# Designing a minibinder against a bacterial flavodoxin-like domain-containing protein

The starting design is a 67-residue minibinder that lays its first helix across the target, a bacterial flavodoxin-like domain-containing protein.

Target sequence: MSYSIVYSSRTGNTALLAQAIREALPQEECSYFGAPHAEALGADTIYVGFWTDKGTCDEQTAHFLQSLTNQKVFLFGTAGFGGAPAYFEQILGRVKENLASGVQVVGTYMCQGKMPQVVRDRYEAMEDSPRRTMMLENFDRALSHPDQQDLDGLKQAVTK

Starting design: DEDKEIEKEQFLELMESLLYQMMEAILERVKDDPGVDYERFKRRLERIIEEIIRELREELDEEDRNQ

Modelled complex:
């Protein structure tokens, strides 16, 4: 069964997930690995990776998903905020709104991912407040993600 | 300005994530209670979270206009 992996990544988080999927699956069956591209559409299953932008997928991923008509897809992604499977399910629900009814979602996976240093600099420049403290605490919590446990969970999700 | 708008969006995303953590804790407490219509209760909590986030966004937008 052939597969392709497309991903959109700002900080490298989603690229780490994409590489973990390719490591977990038969290498010789991978027909495409890289940024969203029409070449990926020929595979039996398309693994589509996104980063979370304003509570849903990034625009590049949204455009790719909207181009699908009847393919099988596995959705994977990262968010800078985490801590609850239900939160990730809401994001995935919004991402799925890009899909035509003929597209079959065969699986999903999300984990937290580190945010770029420019984000921390922005938070540090805020006035001292409980809001500033909470945002800095979340930034620091996210720094180690995706971690090995996240990557192992993804590998398990794609090999079931 | 753009930085302030980004900070607001990220704060709202953080609040949404925390509200869903609370929702999961509540649902865990009632998942085996036959007197609770679990799926209806979950949907109601999700709507409440959406309303809270919408209202918080409006408050933050008003705060920006008053500065």
């Amino acid at each position: 069964m052939s597969y392709s992996i497309v991903y959109s990544s700002r900080t490298g988080n989603t690229a780490l997930l994409a590489q973990a999927i390719r490591e977990a699956l038969p290498q010789e069956e991978c027909s495409y690995f890289g940024a969203p591209h029409a070449e990926a559409l020929g595979a039996d299953t398309i693994y589509v990776g996104f980063w979370t932008d304003k509570g849903t997928c990034d625009e590049q991923t949204a455009h790719f998903l909207q181009s699908l008509t009847n393919q099988k897809v596995f959705l994977f992604g990262t968010a800078g905020f985490g801590g609850a499977p239900a939160y990730f399910e809401q994001i995935l629900g919004r991402v799925k709104e890009n899909l035509a009814s003929g597209v079959q979602v065969v699986g999903t996976y999300m984990c937290q991912g580190k945010m770029p240093q420019v984000v921390r600099d922005r938070y540090e420049a805020m006035e001292d407040s409980p809001r500033r403290t909470m945002m800095l605490e979340n930034f620091d919590r996210a720094l180690s993600h995706p971690d090995q446990q996240d990557l192992d969970g993804l590998k398990q999700a794609v090999t079931k | 300005d753009e930085d302030k708008e980004i900070e607001k969006e990220q704060f709202l995303e953080l609040m949404e994530s925390l509200l869903y953590q609370m929702m999961e804790a509540i649902l865990e407490r009632v998942k085996d209670d036959p007197g609770v219509d679990y799926e209806r209760f979950k949907r109601r909590l999700e709507r409440i979270i959406e309303e809270i986030i919408r209202e918080l966004r409006e408050e933050l937008d008003e705060e920006d206009r008053n500065q």

The helix begins beside target Arg122, Tyr123 and Met126. Midway, binder Leu14 nestles among target Phe81, Met134, Met135 and Asn138, and later turns cover target Ala86 and Tyr87. All structures and binding outcomes here are computed predictions, not measurements.

## 1. Q10M/E16K/L60T

Binder Gln10 touches target Phe81 and hydrogen-bonds to Tyr123, binder Glu16 pairs with target Arg94, and binder Leu60 grazes target Arg131. Predicted affinity is about the same, so the starting design remains the parent sequence.

Met10 lies against target Val119 and Tyr123, Lys16 brings like charge near Arg94, and Thr60 stays marginal. Gains and losses may cancel.

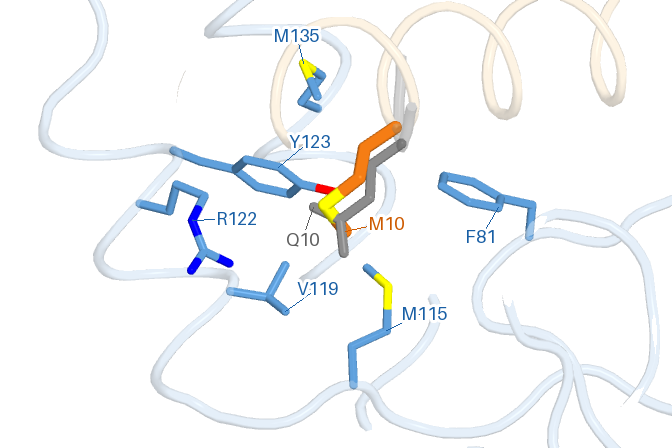
Q10M near target Phe81, Val119 and Tyr123, with the old side chain gray, the new one orange and target residues blue. Here and below, any dashes link polar atoms that lie close in one sampled model; some don't hold up in repeat predictions, and the text doesn't count them.

## 2. I6D

Binder Ile6, early in the first helix, rests on target Arg122. The modelled interface is essentially unchanged, and the mutation is dropped. Asp6 only brushes the arginine, suggesting that this packing matters little.

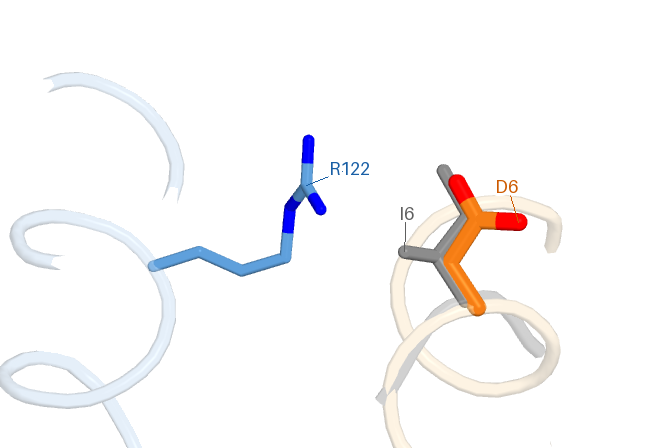
I6D beside target Arg122.

## 3. S17Y

Binder Ser17 sits against target Tyr87. By the model, the mutant is less likely to bind.

Tyr17 adds contacts with target Phe81, Gly82 and Ala84, but binder Asp3, Glu7 and Gln10 each lose one. The large ring may shift the helix.

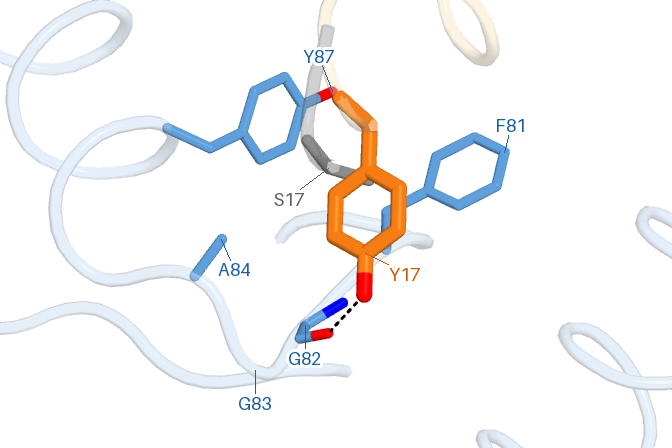
S17Y among target Phe81, Gly82, Ala84 and Tyr87.

## 4. F11Y/M15R/E16D

Binder Phe11 touches target Arg131 and Met135, binder Met15 meets target Met134, and binder Glu16 pairs with target Arg94. Predicted affinity decreases.

Tyr11 keeps its neighbours, but Arg15 finds no lasting partner and the shorter Asp16 loses the salt bridge. No single mutation can be blamed.

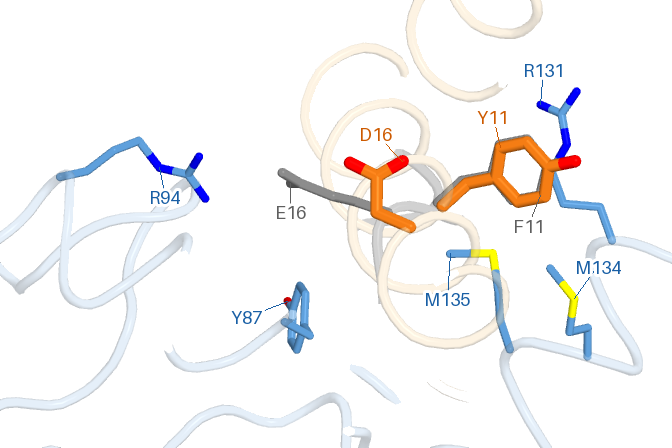
F11Y and E16D with target Tyr87, Arg94, Arg131 and Met135.

## 5. E13Q

Binder Glu13 touches target Lys54 and Phe81 and hydrogen-bonds to the backbone of Lys54 and Gly55. The mutant is expected to be a stronger binder and becomes the parent sequence.

Gln13 keeps the packing without those bonds, while binder Lys42 gains a salt bridge to target Glu89. A neutral amide is probably cheaper to bury beside Phe81 than a carboxylate.

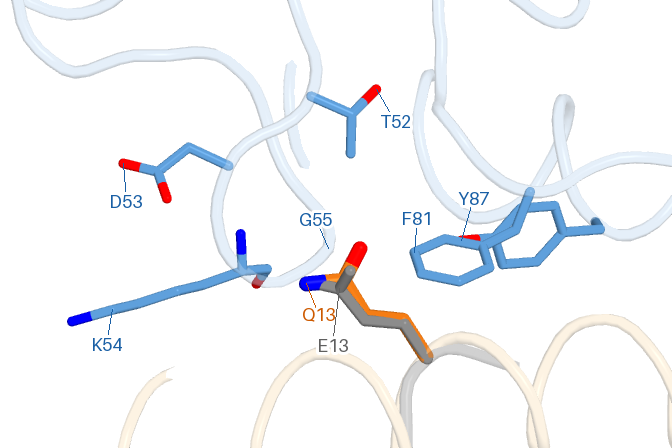
E13Q beside target Lys54, Gly55, Phe81 and Tyr87.

## 6. D3E/E9Y/F11D

Binder Asp3 pairs with target Arg122, binder Glu9 touches target Lys54, and binder Phe11 covers target Arg131, Met134 and Met135. The modelled interface deteriorates.

Glu3 loses the pairing and Tyr9 stays on Lys54. Asp11 forms a salt bridge with Arg131, which may not repay the lost methionine packing, though its effect is not isolated.

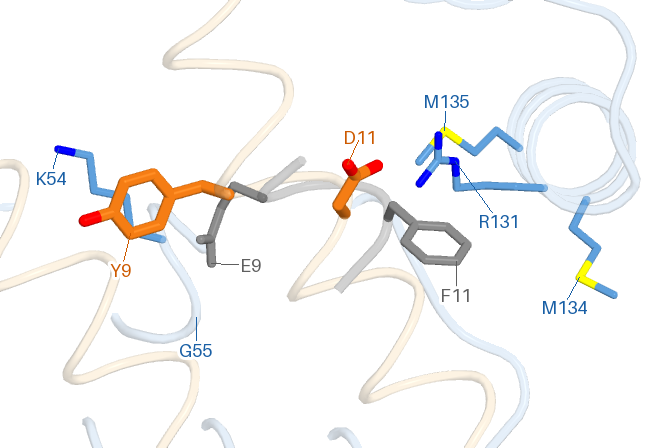
F11D and E9Y with target Lys54, Arg131, Met134 and Met135.

## 7. E7I

Binder Glu7 lies against target Met126. Predicted affinity increases, and the mutation is carried forward.

Ile7 reaches target Arg122, Met126 and Met135, while binder Ile6 and Met15 regain contacts. A hydrophobic side chain probably suits the methionines better than an acid does.

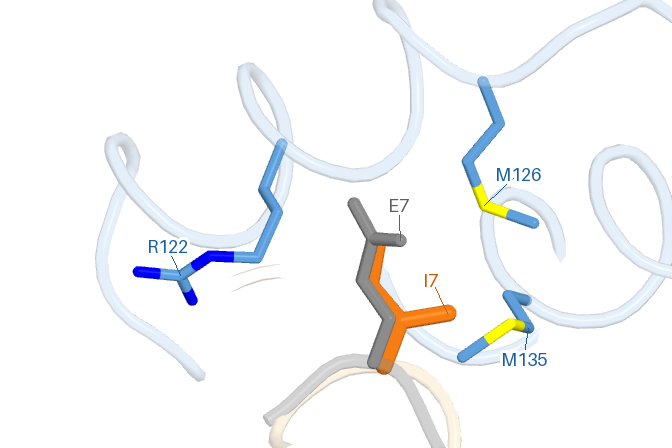
E7I among target Arg122, Met126 and Met135.

## 8. Q13E

In the current parent sequence, binder Gln13 touches target Phe81 and hydrogen-bonds to Tyr87. The reversion is expected to be a weaker binder.

Glu13 trades the Tyr87 bond for one to the backbone of target Lys54, supporting the idea that the amide fits better here.

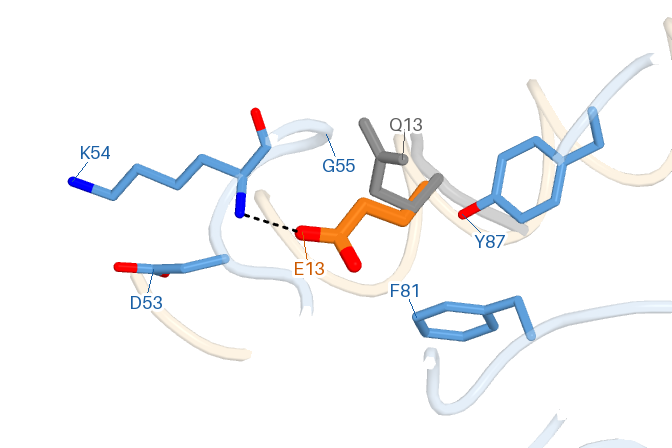
Q13E near target Lys54, Phe81 and Tyr87.

## 9. L60M

Binder Leu60, on the second helix, scarcely reaches target Arg131. Predicted affinity holds steady, and the parent sequence stays. Met60 is equally peripheral, which probably explains the indifference.

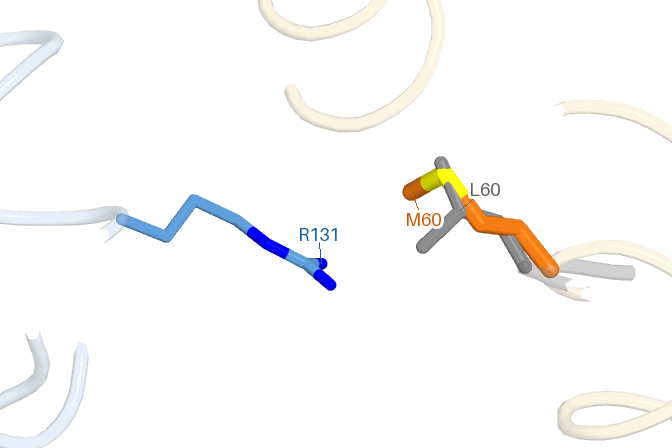
L60M near target Arg131.

## 10. E46R

Binder Glu46, also on the second helix, grazes target Gln90. By the model, the mutant is about as likely to bind, and it is set aside.

Arg46 gains a salt bridge to target Glu89 and a hydrogen bond to Gln90. Competition from water may leave these bonds little net value.

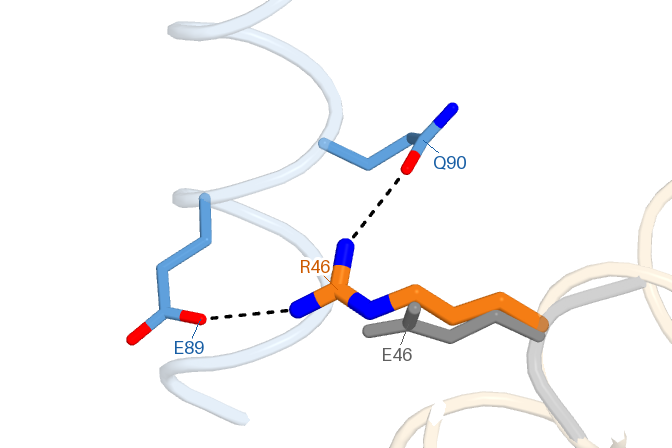
E46R with target Glu89 and Gln90.

## 11. Q21K

Binder Gln21 hydrogen-bonds to the backbone of target Gly82 and touches Gly83 and Ala84. The modelled interface fares about the same, so glutamine stays. Lys21 merely skims Ala84, suggesting that these loop contacts are dispensable.

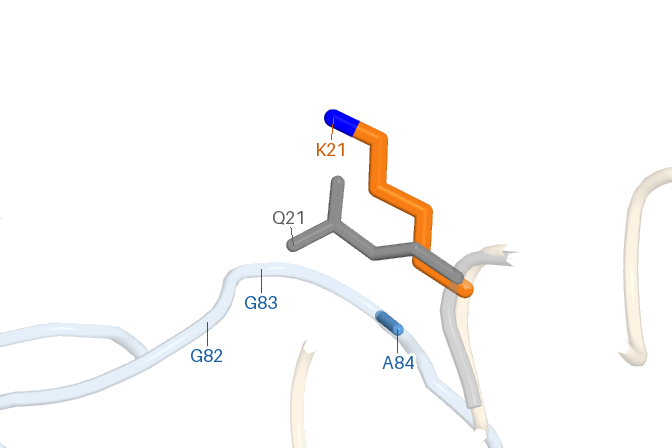
Q21K beside target Gly82, Gly83 and Ala84.

## 12. Q10I

Binder Gln10 lies against target Phe81 and Tyr123, hydrogen-bonding to the latter. Predicted affinity decreases sharply.

Ile10 adds target Val119 but loses the bond, and binder Gln13 loses its own to target Tyr87. Methionine was tolerated in mutant 1 without the Tyr123 bond, so isoleucine's branched shape may contribute.

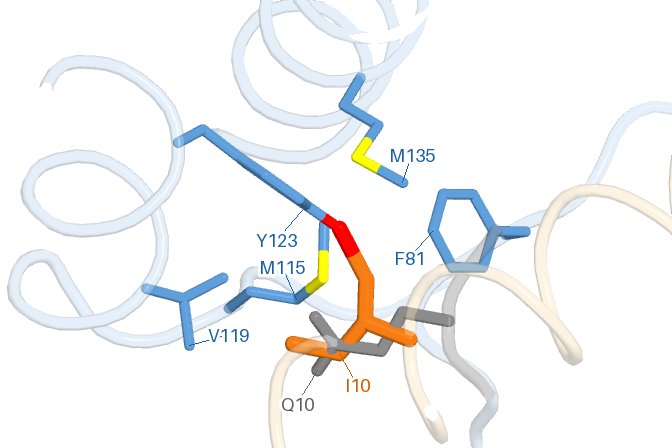
Q10I among target Phe81, Val119 and Tyr123.

## 13. Q10D/F11Y/Y38P

Binder Gln10 bonds to target Tyr123, binder Phe11 covers target Arg131 and Met135, and binder Tyr38, on the second helix, has no consistent target partner. The modelled interface improves, and all three mutations enter the parent sequence.

Asp10 and Tyr11 preserve the old contacts, Pro38 makes none, and binder Met15 and Gln21 lose some. The contacts do not explain the gain, and no one mutation can be credited.

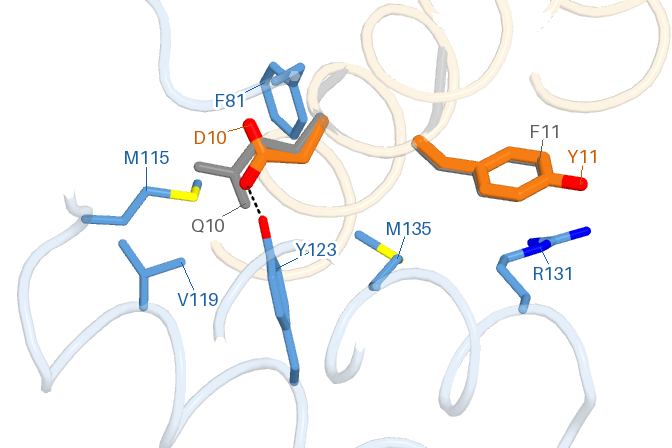
Q10D and F11Y with target Phe81, Tyr123, Arg131 and Met135.

## 14. Y11R

Binder Tyr11 rests on target Arg131 and Met135. The model finds this mutant less likely to bind.

Arg11 keeps both neighbours but probably repels Arg131, which loses its salt bridge to binder Glu63. Binder Ile7 also slips off target Met135.

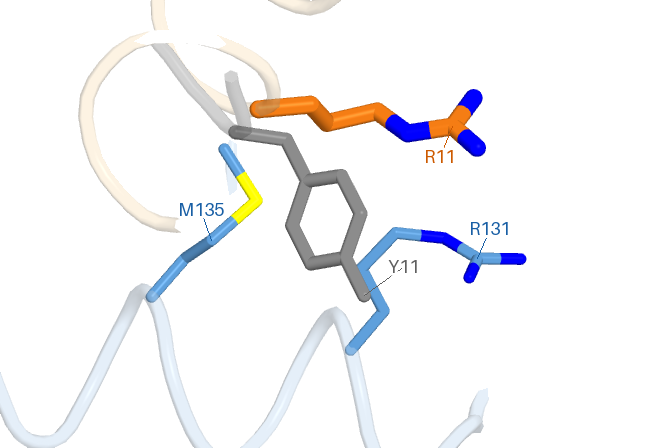
Y11R beside target Arg131 and Met135.

## 15. Q13M

Binder Gln13 contacts target Phe81 and hydrogen-bonds to Tyr87. A weaker binder is expected.

Met13 touches target Lys54 and Phe81 but lacks the bond. Removing charge is apparently not enough, and the position seems to benefit from a polar tip.

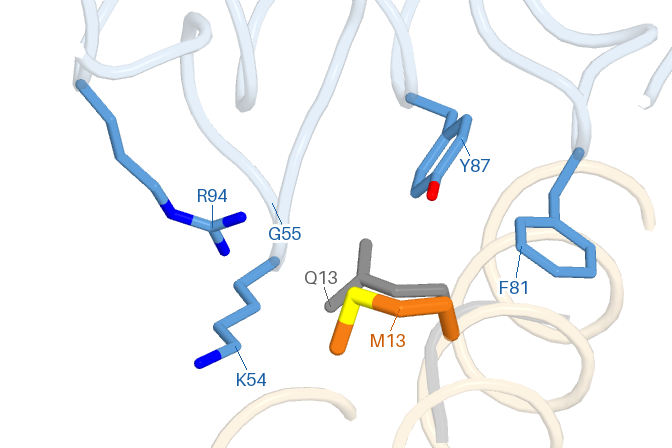
Q13M near target Lys54, Phe81 and Tyr87.

## 16. D3E

Binder Asp3 leans on target Arg122 and forms a salt bridge with it. Predicted affinity hardly moves, and aspartate is retained. Glu3 makes the same contacts, so either acid seems adequate.

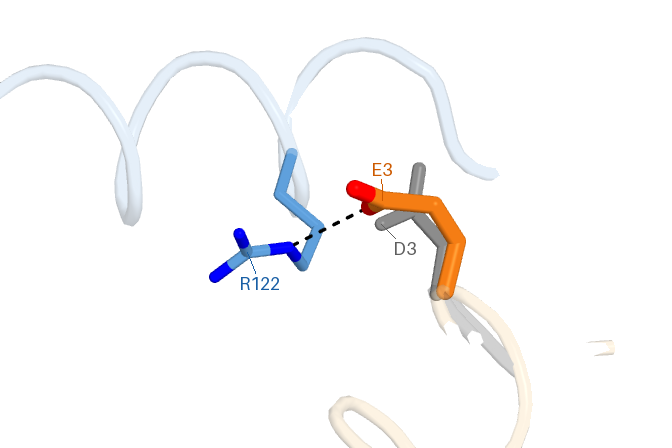
D3E beside target Arg122.

## 17. E16Y

Binder Glu16 touches target Tyr87 and pairs with Arg94. The modelled interface deteriorates.

Tyr16 stays on Tyr87 and replaces the salt bridge with a hydrogen bond. Since lysine was tolerated in mutant 1, the ring's bulk may matter as well as the lost charge.

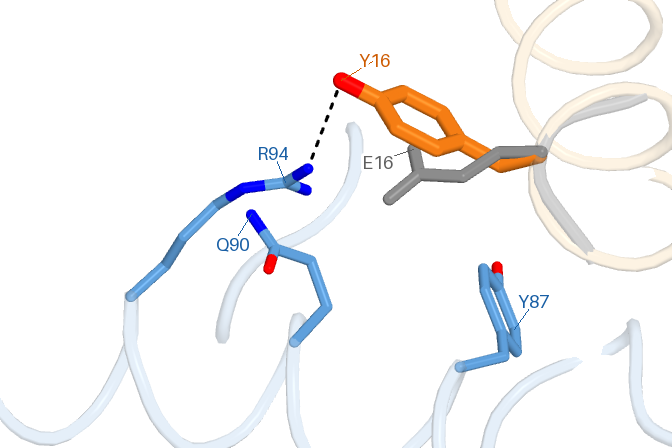
E16Y with target Tyr87, Gln90 and Arg94.

## 18. D10L/Q13W/L14I

Binder Asp10, Gln13 and Leu14 all touch target Phe81, and the first two hydrogen-bond to target Tyr123 and Tyr87 respectively. The mutant is expected to be a much weaker binder.

Both bonds vanish, Leu10 and Ile14 leave Phe81, and Trp13 spreads over target Lys54, Gly55 and Phe81. The centre of the interface is probably disrupted, though each mutation's share is unknown.

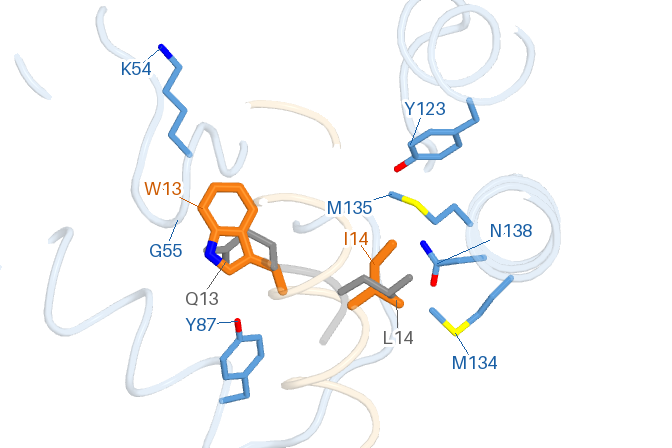
L14I and Q13W with target Lys54, Gly55, Met134, Met135 and Asn138.

## 19. E50R

Binder Glu50, on the second helix, only brushes target Gln90. Predicted affinity is little changed, and the parent sequence stands. Arg50 comes no more firmly into contact, so its charge probably matters little.

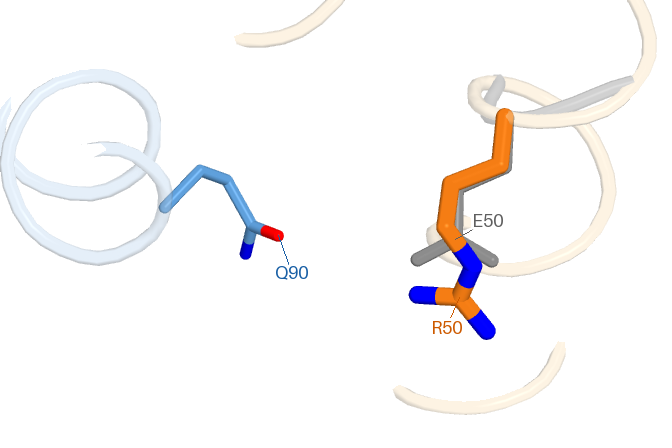
E50R near target Gln90.

## The final design

The best design carries E7I/Q10D/F11Y/E13Q/Y38P. By the model it is far more likely to bind than the starting design, and its interface is predicted with confidence.

Final sequence: DEDKEIIKEDYLQLMESLLYQMMEAILERVKDDPGVDPERFKRRLERIIEEIIRELREELDEEDRNQ

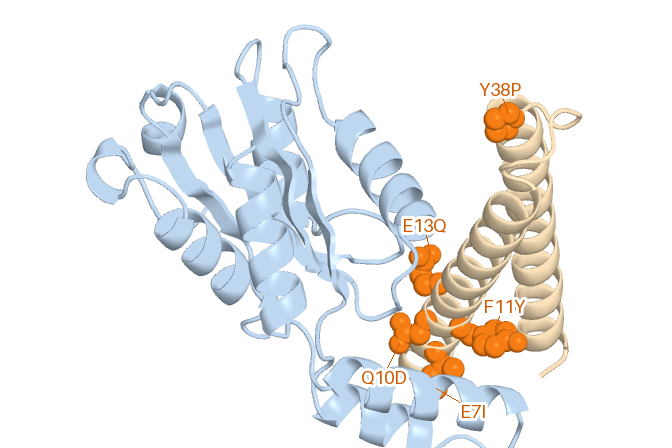
The final complex, with the target pale blue, the binder pale orange and side chains that differ from the start as orange spheres.

## What this target wants from a binder

The predictions favor a helix whose positions 10, 13 and 14 gather around target Phe81. Binder position 10 does well with aspartate or glutamine bonded to target Tyr123, and position 13 prefers glutamine, which can bond to target Tyr87. Binder Leu14 links this centre to target Met134 and Met135, although it was never varied alone.

Toward the target's methionines, the predictions favor hydrophobic isoleucine at binder position 7 and an aromatic ring at 11. They also favor keeping the small serine at 17 and the glutamate at 16, which faces target Arg94.

Changes to avoid in the binder are isoleucine at 10, charge at 11 (most clearly arginine), an acid or hydrophobe at 13, and tyrosine at 16 or 17. Single mutations at 3, 6, 21, 46, 50 and 60 leave predicted affinity about the same, even when one adds a salt bridge.